Biochemist: A phenylalanine juts from a helix at this site on our target, the type II restriction enzyme MwoI from Methanothermobacter wolfeii. The binder is a nanobody.

The target sequence is: MKNPKFTENQKEIEKEEFEFLQKLNFIIKESLELFNTNLKNSMKFINYITLPIIMASIESKSFNPFSEIIEKHIAFILNSKMNSLGYKFLPLGYSSDLTYENDNSIIHIDIKTANLENPSDFKDTVPLGINQSSYPGVLDCKIRGKNIKADCKKIKVYPNIPTTYNNKLTITNALLFIYPDYKEIIDEIREDYIAIRELISINLKDILTPIEGSLEEFLNYKPSNEKKRLEPILDNIVRGYFIHDKLRHEFSENVEKDLEEFEKKIIGIAKKLKEREIKPVAILSISIPNGELAPHYDDEIVSGKSWGSSFRYHYKKSGNSVFKGLDNKASRAVFLHINKEYLPVLKKYFDPITVYELTEKRL

The starting nanobody, our first template, is: QVQLQESGGGLVQAGGSLRLSCAASGFTFSSYAMGWYRQAPGKEREFVATIYSGGSTYYADSVKGRFTISRDNAKNTVYLQMNSLKPEDTAVYYCAAWGSEYDKYTDYWGQGTQVTVSS

Predicted starting complex, target first:
Amino acid sequence: MKNPKFTENQKEIEKEEFEFLQKLNFIIKESLELFNTNLKNSMKFINYITLPIIMASIESKSFNPFSEIIEKHIAFILNSKMNSLGYKFLPLGYSSDLTYENDNSIIHIDIKTANLENPSDFKDTVPLGINQSSYPGVLDCKIRGKNIKADCKKIKVYPNIPTTYNNKLTITNALLFIYPDYKEIIDEIREDYIAIRELISINLKDILTPIEGSLEEFLNYKPSNEKKRLEPILDNIVRGYFIHDKLRHEFSENVEKDLEEFEKKIIGIAKKLKEREIKPVAILSISIPNGELAPHYDDEIVSGKSWGSSFRYHYKKSGNSVFKGLDNKASRAVFLHINKEYLPVLKKYFDPITVYELTEKRL
Amino acid sequence: QVQLQESGGGLVQAGGSLRLSCAASGFTFSSYAMGWYRQAPGKEREFVATIYSGGSTYYADSVKGRFTISRDNAKNTVYLQMNSLKPEDTAVYYCAAWGSEYDKYTDYWGQGTQVTVSS
Repeated sequence: MKNPKFTENQKEIEKEEFEFLQKLNFIIKESLELFNTNLKNSMKFINYITLPIIMASIESKSFNPFSEIIEKHIAFILNSKMNSLGYKFLPLGYSSDLTYENDNSIIHIDIKTANLENPSDFKDTVPLGINQSSYPGVLDCKIRGKNIKADCKKIKVYPNIPTTYNNKLTITNALLFIYPDYKEIIDEIREDYIAIRELISINLKDILTPIEGSLEEFLNYKPSNEKKRLEPILDNIVRGYFIHDKLRHEFSENVEKDLEEFEKKIIGIAKKLKEREIKPVAILSISIPNGELAPHYDDEIVSGKSWGSSFRYHYKKSGNSVFKGLDNKASRAVFLHINKEYLPVLKKYFDPITVYELTEKRL
Repeated sequence: QVQLQESGGGLVQAGGSLRLSCAASGFTFSSYAMGWYRQAPGKEREFVATIYSGGSTYYADSVKGRFTISRDNAKNTVYLQMNSLKPEDTAVYYCAAWGSEYDKYTDYWGQGTQVTVSS
């Protein structure tokens, strides 16, 4: 239940958290050029699977319509690099959380994207679900959704993630990617997006359902169950099989017409997206303190305004921005990258000396 | 002023050994991860080994079991012991340091030292 090494041992906990932060920072910095290249190439080679993910992000009113693509590329980098550092992937879920373990620790990494036009998602804070770390959160007391306060204290909310598991320390990090607003691109493709979503929901619904069940099963699927309308075309597109002209003659006129329209709209959107370069404005690596450290940090470093609202980790609140148990003044929030094209805007939200010094450093 | 100064490179026969050193100054050495990279002519720079501030070490597959990285925080120095050297190990070897100063990621690189392994 409790691990004696980490029970009430601030220095040992923060030593492990700091060492992991160094490992994570190295991976991301080493991989930045590859990440930027892969992201740029993804916009060039959008396929029929990637575009629905982008469009689902748009429909959810995500501030960054490319957040799913960014998360997938970072997840790929992390999965390929963490194993070389002795970490084993833990398939605990397929959410935004990436989970790994080694002999000493269980690692949770959350990939966060923030729109530069919405500073509440990146300025001195980062969004943090209560079950994305082991650190307890604090909510303001509200009754019936009104501003009338009962005589009650703030509510402490405990996460489901334990501070230790199987004698291993739970470590939580966030990678925060700040991107510019892509609203102009979204406005340019809105009508195409709506048309593609309707086509997907009508003609591709049965295909998407099997994919959600099993990717391997989909890739090996044969149209032996007498549905020859969309499965062979999607199979060719997804796997790179090219039986295009022969199979198109076997489909009903309505299905073939809808697939031609779908292909035209995908190509059109891909051209518009290719004209726009996706680059992070800034990248931060953030070490969220383990919940065992709560007595050493301010009570409200993880807080929200009401039940149902998002919690935030306040990484710049006085004294909470460092590894308090270590002598090295290391910050729990570290800038890994700043794009100097955005310096004037970034100086508005961040300490100008830090922003200036980061843009002058080179390899 | 930050400085990373490599030494210990040279010419050695295949199967031989070398020990590289990198003396560091101008930053809080014990708070930084230290590492070695190498670059052969016509090739991209590749990772060799890293030692983190807590002492954890990691190696490229091509050098595992032959190379050992270590650090001496009292001397502000990182070492690379290279055994069973092969001609393929011929490269310029670079010392690197990375860490953070407050909320800023910082990395430093040395000028490199030549290692040549003859057949």

Structural biologist: That is the target's F26. Numbering runs sequentially along each chain, without an antibody scheme. All structures and binding outcomes here are computed rather than measured.

Biochemist: Briefly, how does S100Y/D103S in CDR3 change binding?

Structural biologist: It sharply erodes predicted binding. In the template, S100 rests against target V334, while D103 forms a salt bridge with target K316 and hydrogen bonds to T354 and the F335 backbone. The candidate has no reliable pose, so I cannot apportion blame. The template stays.

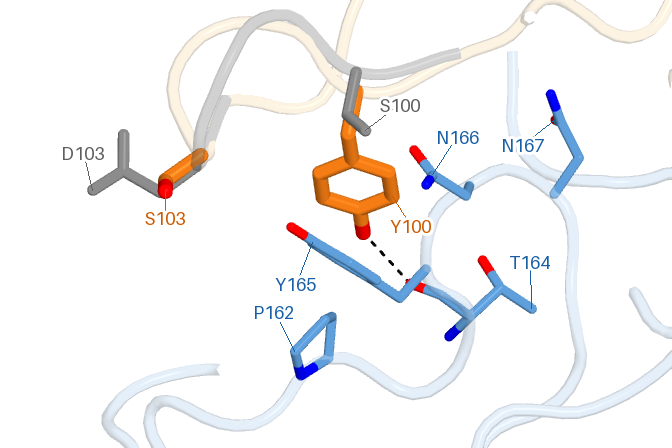
S100Y/D103S near target P162, Y165 and N166, with the old binder overlaid on the new pose, old side chains gray, new ones orange and target residues blue. In every panel, a dashed line is a polar contact in that particular model; the description keeps to bonds found in a majority of the models.

Biochemist: What is the net effect of Y52L/G54N/Y58V in CDR2?

Structural biologist: A large predicted loss. Y52 lies against target E19, Q22 and K23, G54 grazes E19, and Y58 covers target S84 and L85. Removing both rings may cost broad contact with these helices, but the candidate's placement is too uncertain to tell.

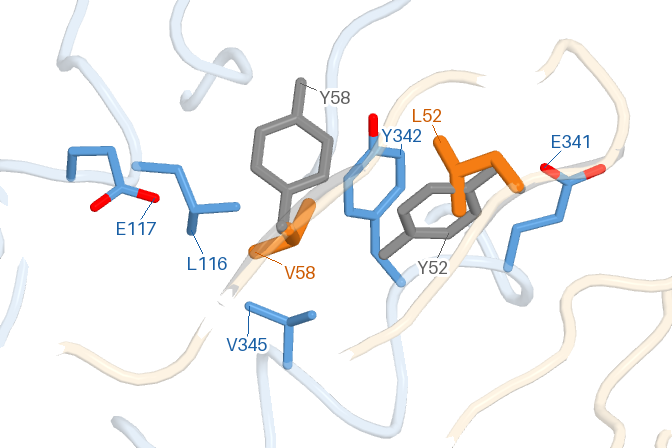
Y52L/Y58V near target L116, E117 and Y342, with the old binder overlaid on the new pose.

Biochemist: How would you characterise Y102G/K104V in CDR3?

Structural biologist: Strongly favourable: predicted binding improves. G102 gives up the backbone hydrogen bond to target S331, and V104 loses lysine's salt bridge to target E357 while still touching L358. Those losses don't explain the gain. Perhaps glycine relaxes the loop, or valine better suits the nonpolar leucine. This candidate becomes the template.

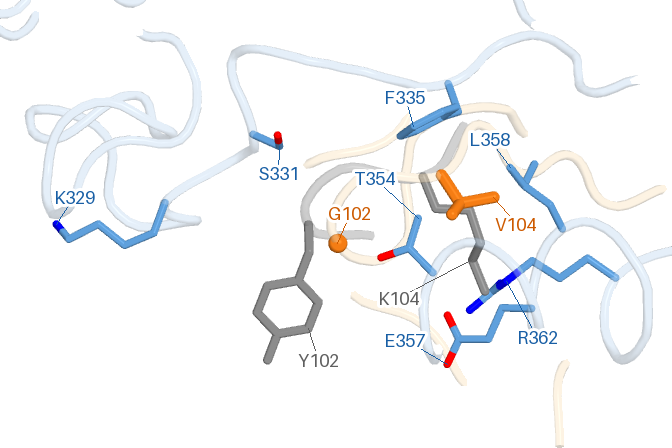
Y102G/K104V with target S331, E357 and L358.

Biochemist: What does S56L/G102V do to binding?

Structural biologist: It severely weakens modelled binding, leaving no convincing pose. Leucine lacks the hydroxyl that CDR2's S56 offers target E19 and K23, and valine restricts the backbone near target S331. Either could be responsible.

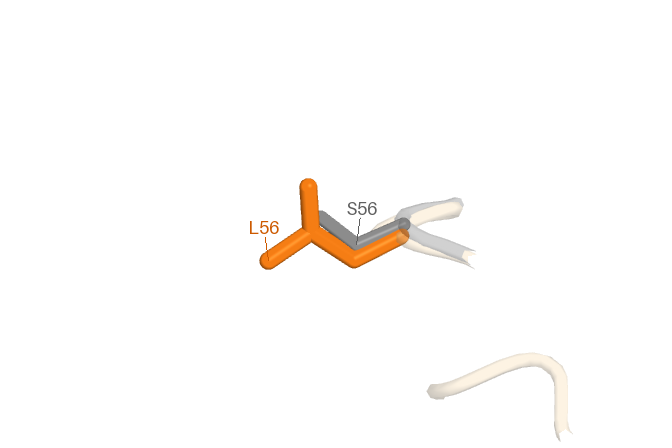
S56L, with the old binder overlaid on the new pose and no target residue close enough to draw.

Biochemist: And the net effect of D103S alone?

Structural biologist: A large loss in predicted binding. D103 pairs with target K316 and hydrogen bonds to S331 and the F335 backbone. With serine, the binder cannot be placed confidently. This particular template may rely on the charge to position its loop.

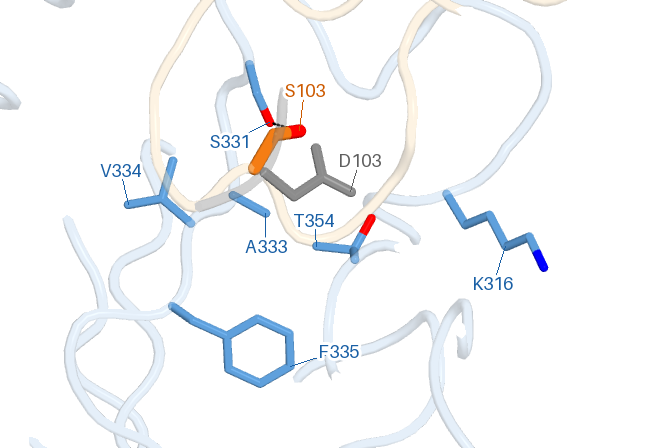
D103S with target K316, S331 and F335.

Biochemist: Characterise S31R/W98Y/D103S for me.

Structural biologist: Mildly favourable: predicted binding improves slightly. In CDR1, R31 keeps the backbone bond to target Q22, adding packing against F18 and a salt bridge to D327. In CDR3, Y98 meets target F26, as tryptophan does. S103 loses the links to target K316 and S331 but bonds through its backbone to F335 and E357. In the framework, F47 replaces Y37 against target F26, and Y37 bonds to target E30.

Since D103S alone hurts, its companions apparently compensate, perhaps through the new salt bridge. All three mutations enter the template.

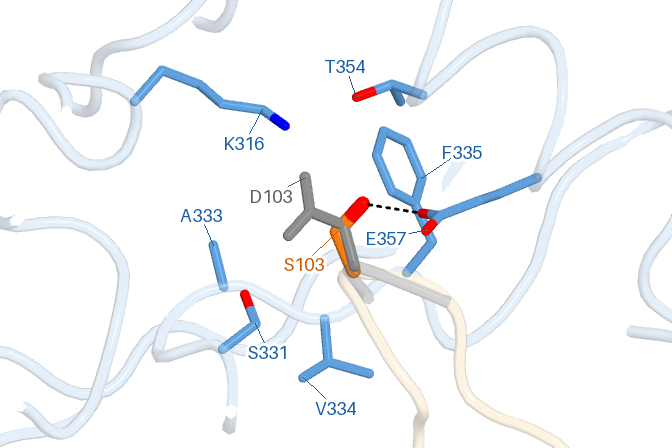
D103S with target K316, F335 and E357.

Biochemist: How does S56D/Y98W/S100L change binding?

Structural biologist: It greatly erodes predicted binding. D56 gains a salt bridge to target K23 but sits near the similarly charged E19. W98 still meets target F26, and L100 leans on V334, which serine only brushes. Repulsion is possible, but the contacts don't clearly explain so large a drop.

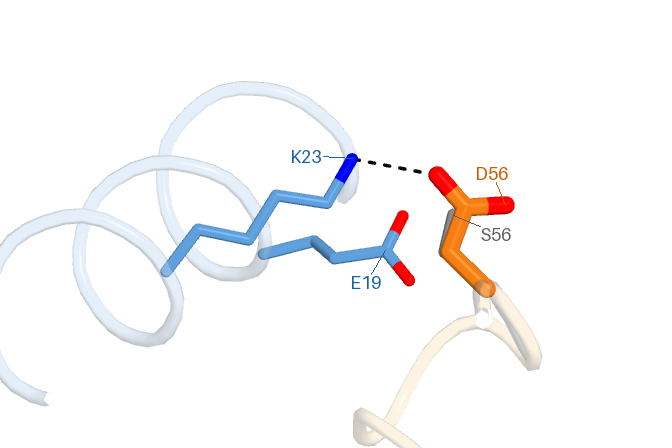
S56D with target E19 and K23.

Biochemist: What is the net result of R31I/G102R/S103H/Y105A?

Structural biologist: A heavy predicted loss. I31 packs against the target but forfeits the D327 salt bridge. In CDR3, A105 keeps its backbone bond to target F335 and contact with L336, yet no longer reaches N25, K29 or V334. R102 gains a salt bridge to target E357, and H103 bonds to target S331 and A333. The lost ring and charge may outweigh those additions, though no mutation is isolated.

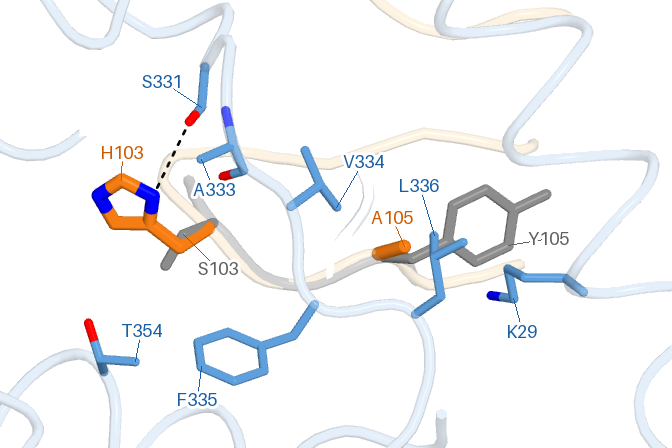
S103H/Y105A with target K29, S331, F335 and L336.

Biochemist: How would you describe the effect of Y32H/S56L/Y58M/Y105I?

Structural biologist: Very unfavourable: modelled binding suffers, and no dependable pose emerges. CDR1's Y32 only skims target Q22, but the candidate also removes the S56 hydroxyl and the well-packed rings of Y58 and Y105. It plausibly sheds too many supports at once.

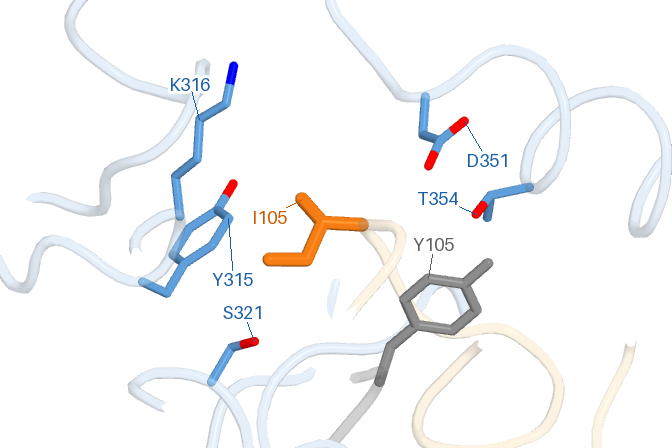
Y105I near target Y315, K316 and T354, with the old binder overlaid on the new pose.

Biochemist: What does T50V/S56D/D61K/S100Y/Y105W do?

Structural biologist: It boosts predicted binding slightly. Where S100 hardly reaches target V334, Y100 packs against F18, A330, S331 and V334 and bonds to the S331 backbone. W105 retains tyrosine's contacts and adds target Q22. D56 again sits by target K23 and E19, while CDR2's V50 and framework K61 make no lasting contact. The larger rings may fill the interface better, but the five mutations share the credit and all join the template.

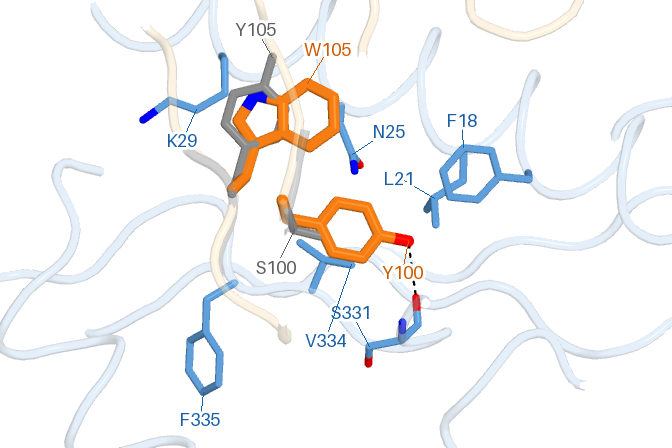
S100Y/Y105W with target F18, N25, K29, S331 and V334.

Biochemist: What is the net effect of T106Q in CDR3?

Structural biologist: Essentially none is predicted. Both residues hydrogen bond to the backbone of target R362, and glutamine's extra contact with K361 brings no evident benefit. The template keeps T106.

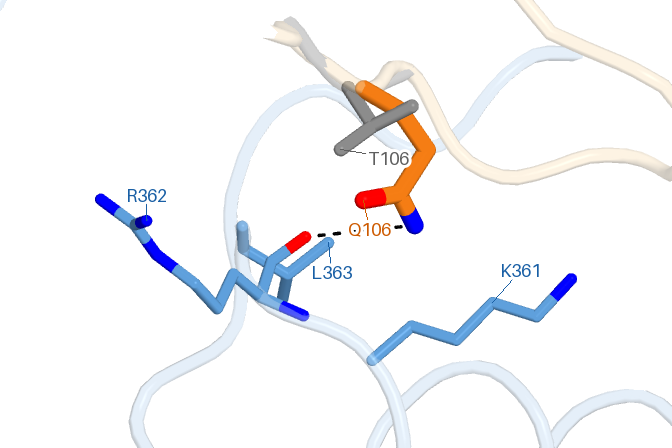
T106Q with target K361, R362 and L363.

Biochemist: Characterise V50T/Y58H/Y98W.

Structural biologist: Neutral: predicted binding is about unaltered. T50 grazes target F26, and W98 takes over tyrosine's packing there. H58 stays against target S84 and L85, adding a bond to the S84 backbone, while binder R31 comes near the positive target K329. The template stands.

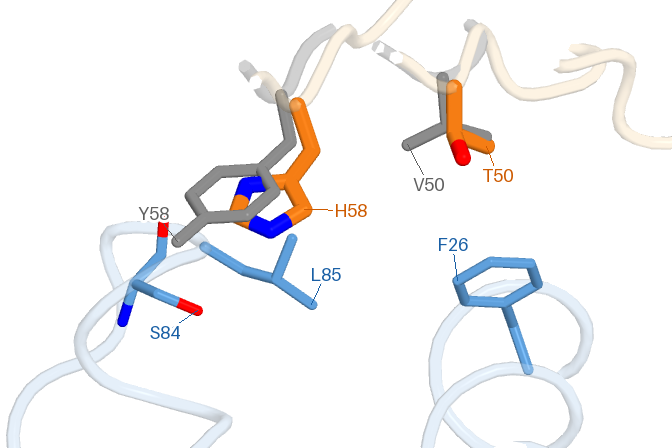
V50T/Y58H with target F26, S84 and L85.

Biochemist: How does Y58H/K61D/Y98W change binding?

Structural biologist: It leaves modelled binding much as it is. H58 still covers target S84 and L85, and W98 still meets target F26, suggesting that these patches accept different rings. The charge reversal at binder position 61 involves no steady contact. Nothing is carried forward.

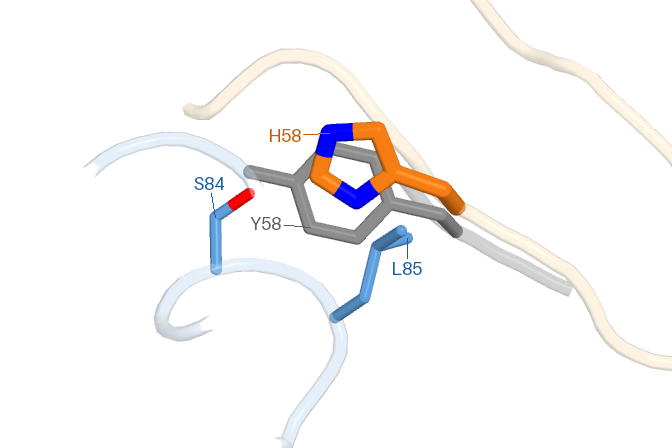
Y58H with target S84 and L85.

Biochemist: And the net effect of S53L/Y58F in CDR2?

Structural biologist: No appreciable change in predicted binding. L53 remains against target F18 and trades hydrogen bonds to Q22 for packing. F58 covers target S84 and L85 without a hydroxyl. Binder Y52 loses contact with target E19 and Q22, and binder G54 loses its bond to E19, so gains and losses may cancel.

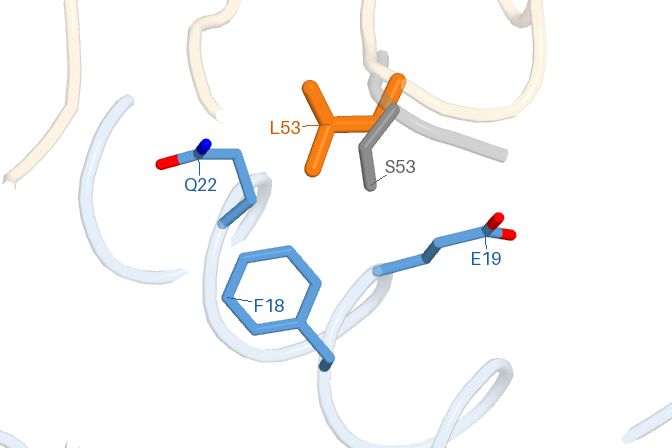
S53L with target F18, E19 and Q22.

Biochemist: Which design is best overall?

Structural biologist: The template carrying S31R/T50V/S56D/D61K/W98Y/S100Y/Y102G/D103S/K104V/Y105W. It has a confidently modelled interface and is predicted to bind far better than the start.

Its sequence is: QVQLQESGGGLVQAGGSLRLSCAASGFTFSRYAMGWYRQAPGKEREFVAVIYSGGDTYYAKSVKGRFTISRDNAKNTVYLQMNSLKPEDTAVYYCAAYGYEGSVWTDYWGQGTQVTVSS

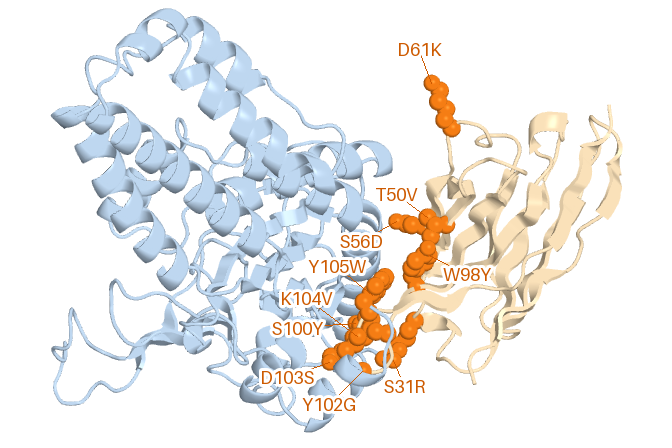
The whole final complex, with the target pale blue, the binder pale orange and side chains that differ from the start as orange spheres.

Biochemist: So what does this target want from a binder?

Structural biologist: The predictions favour a CDR3 whose backbone pairs with target F335 through positions 103 and 105. The largest gain comes with glycine at 102 together with valine at 104, which ends up among target F335, L358 and L363. Large aromatics at 100 and 105 appear to suit the surface between the target's helix and strand, and arginine at 31 complements target D327.

They also favour keeping rings at 52 and 98 around target F26, and at 58 against target S84 and L85. Tyrosine or tryptophan serves at 98, and tyrosine, histidine or phenylalanine at 58. Position 56 seems best kept polar beside target E19 and K23.

They disfavour candidates that strip the rings from 52, 58 or 105, put leucine at 56, or replace G102, although those mutations only appear in combinations. Finally, they caution against removing the D103 charge alone: serine is tolerated there only alongside R31 and the accompanying changes.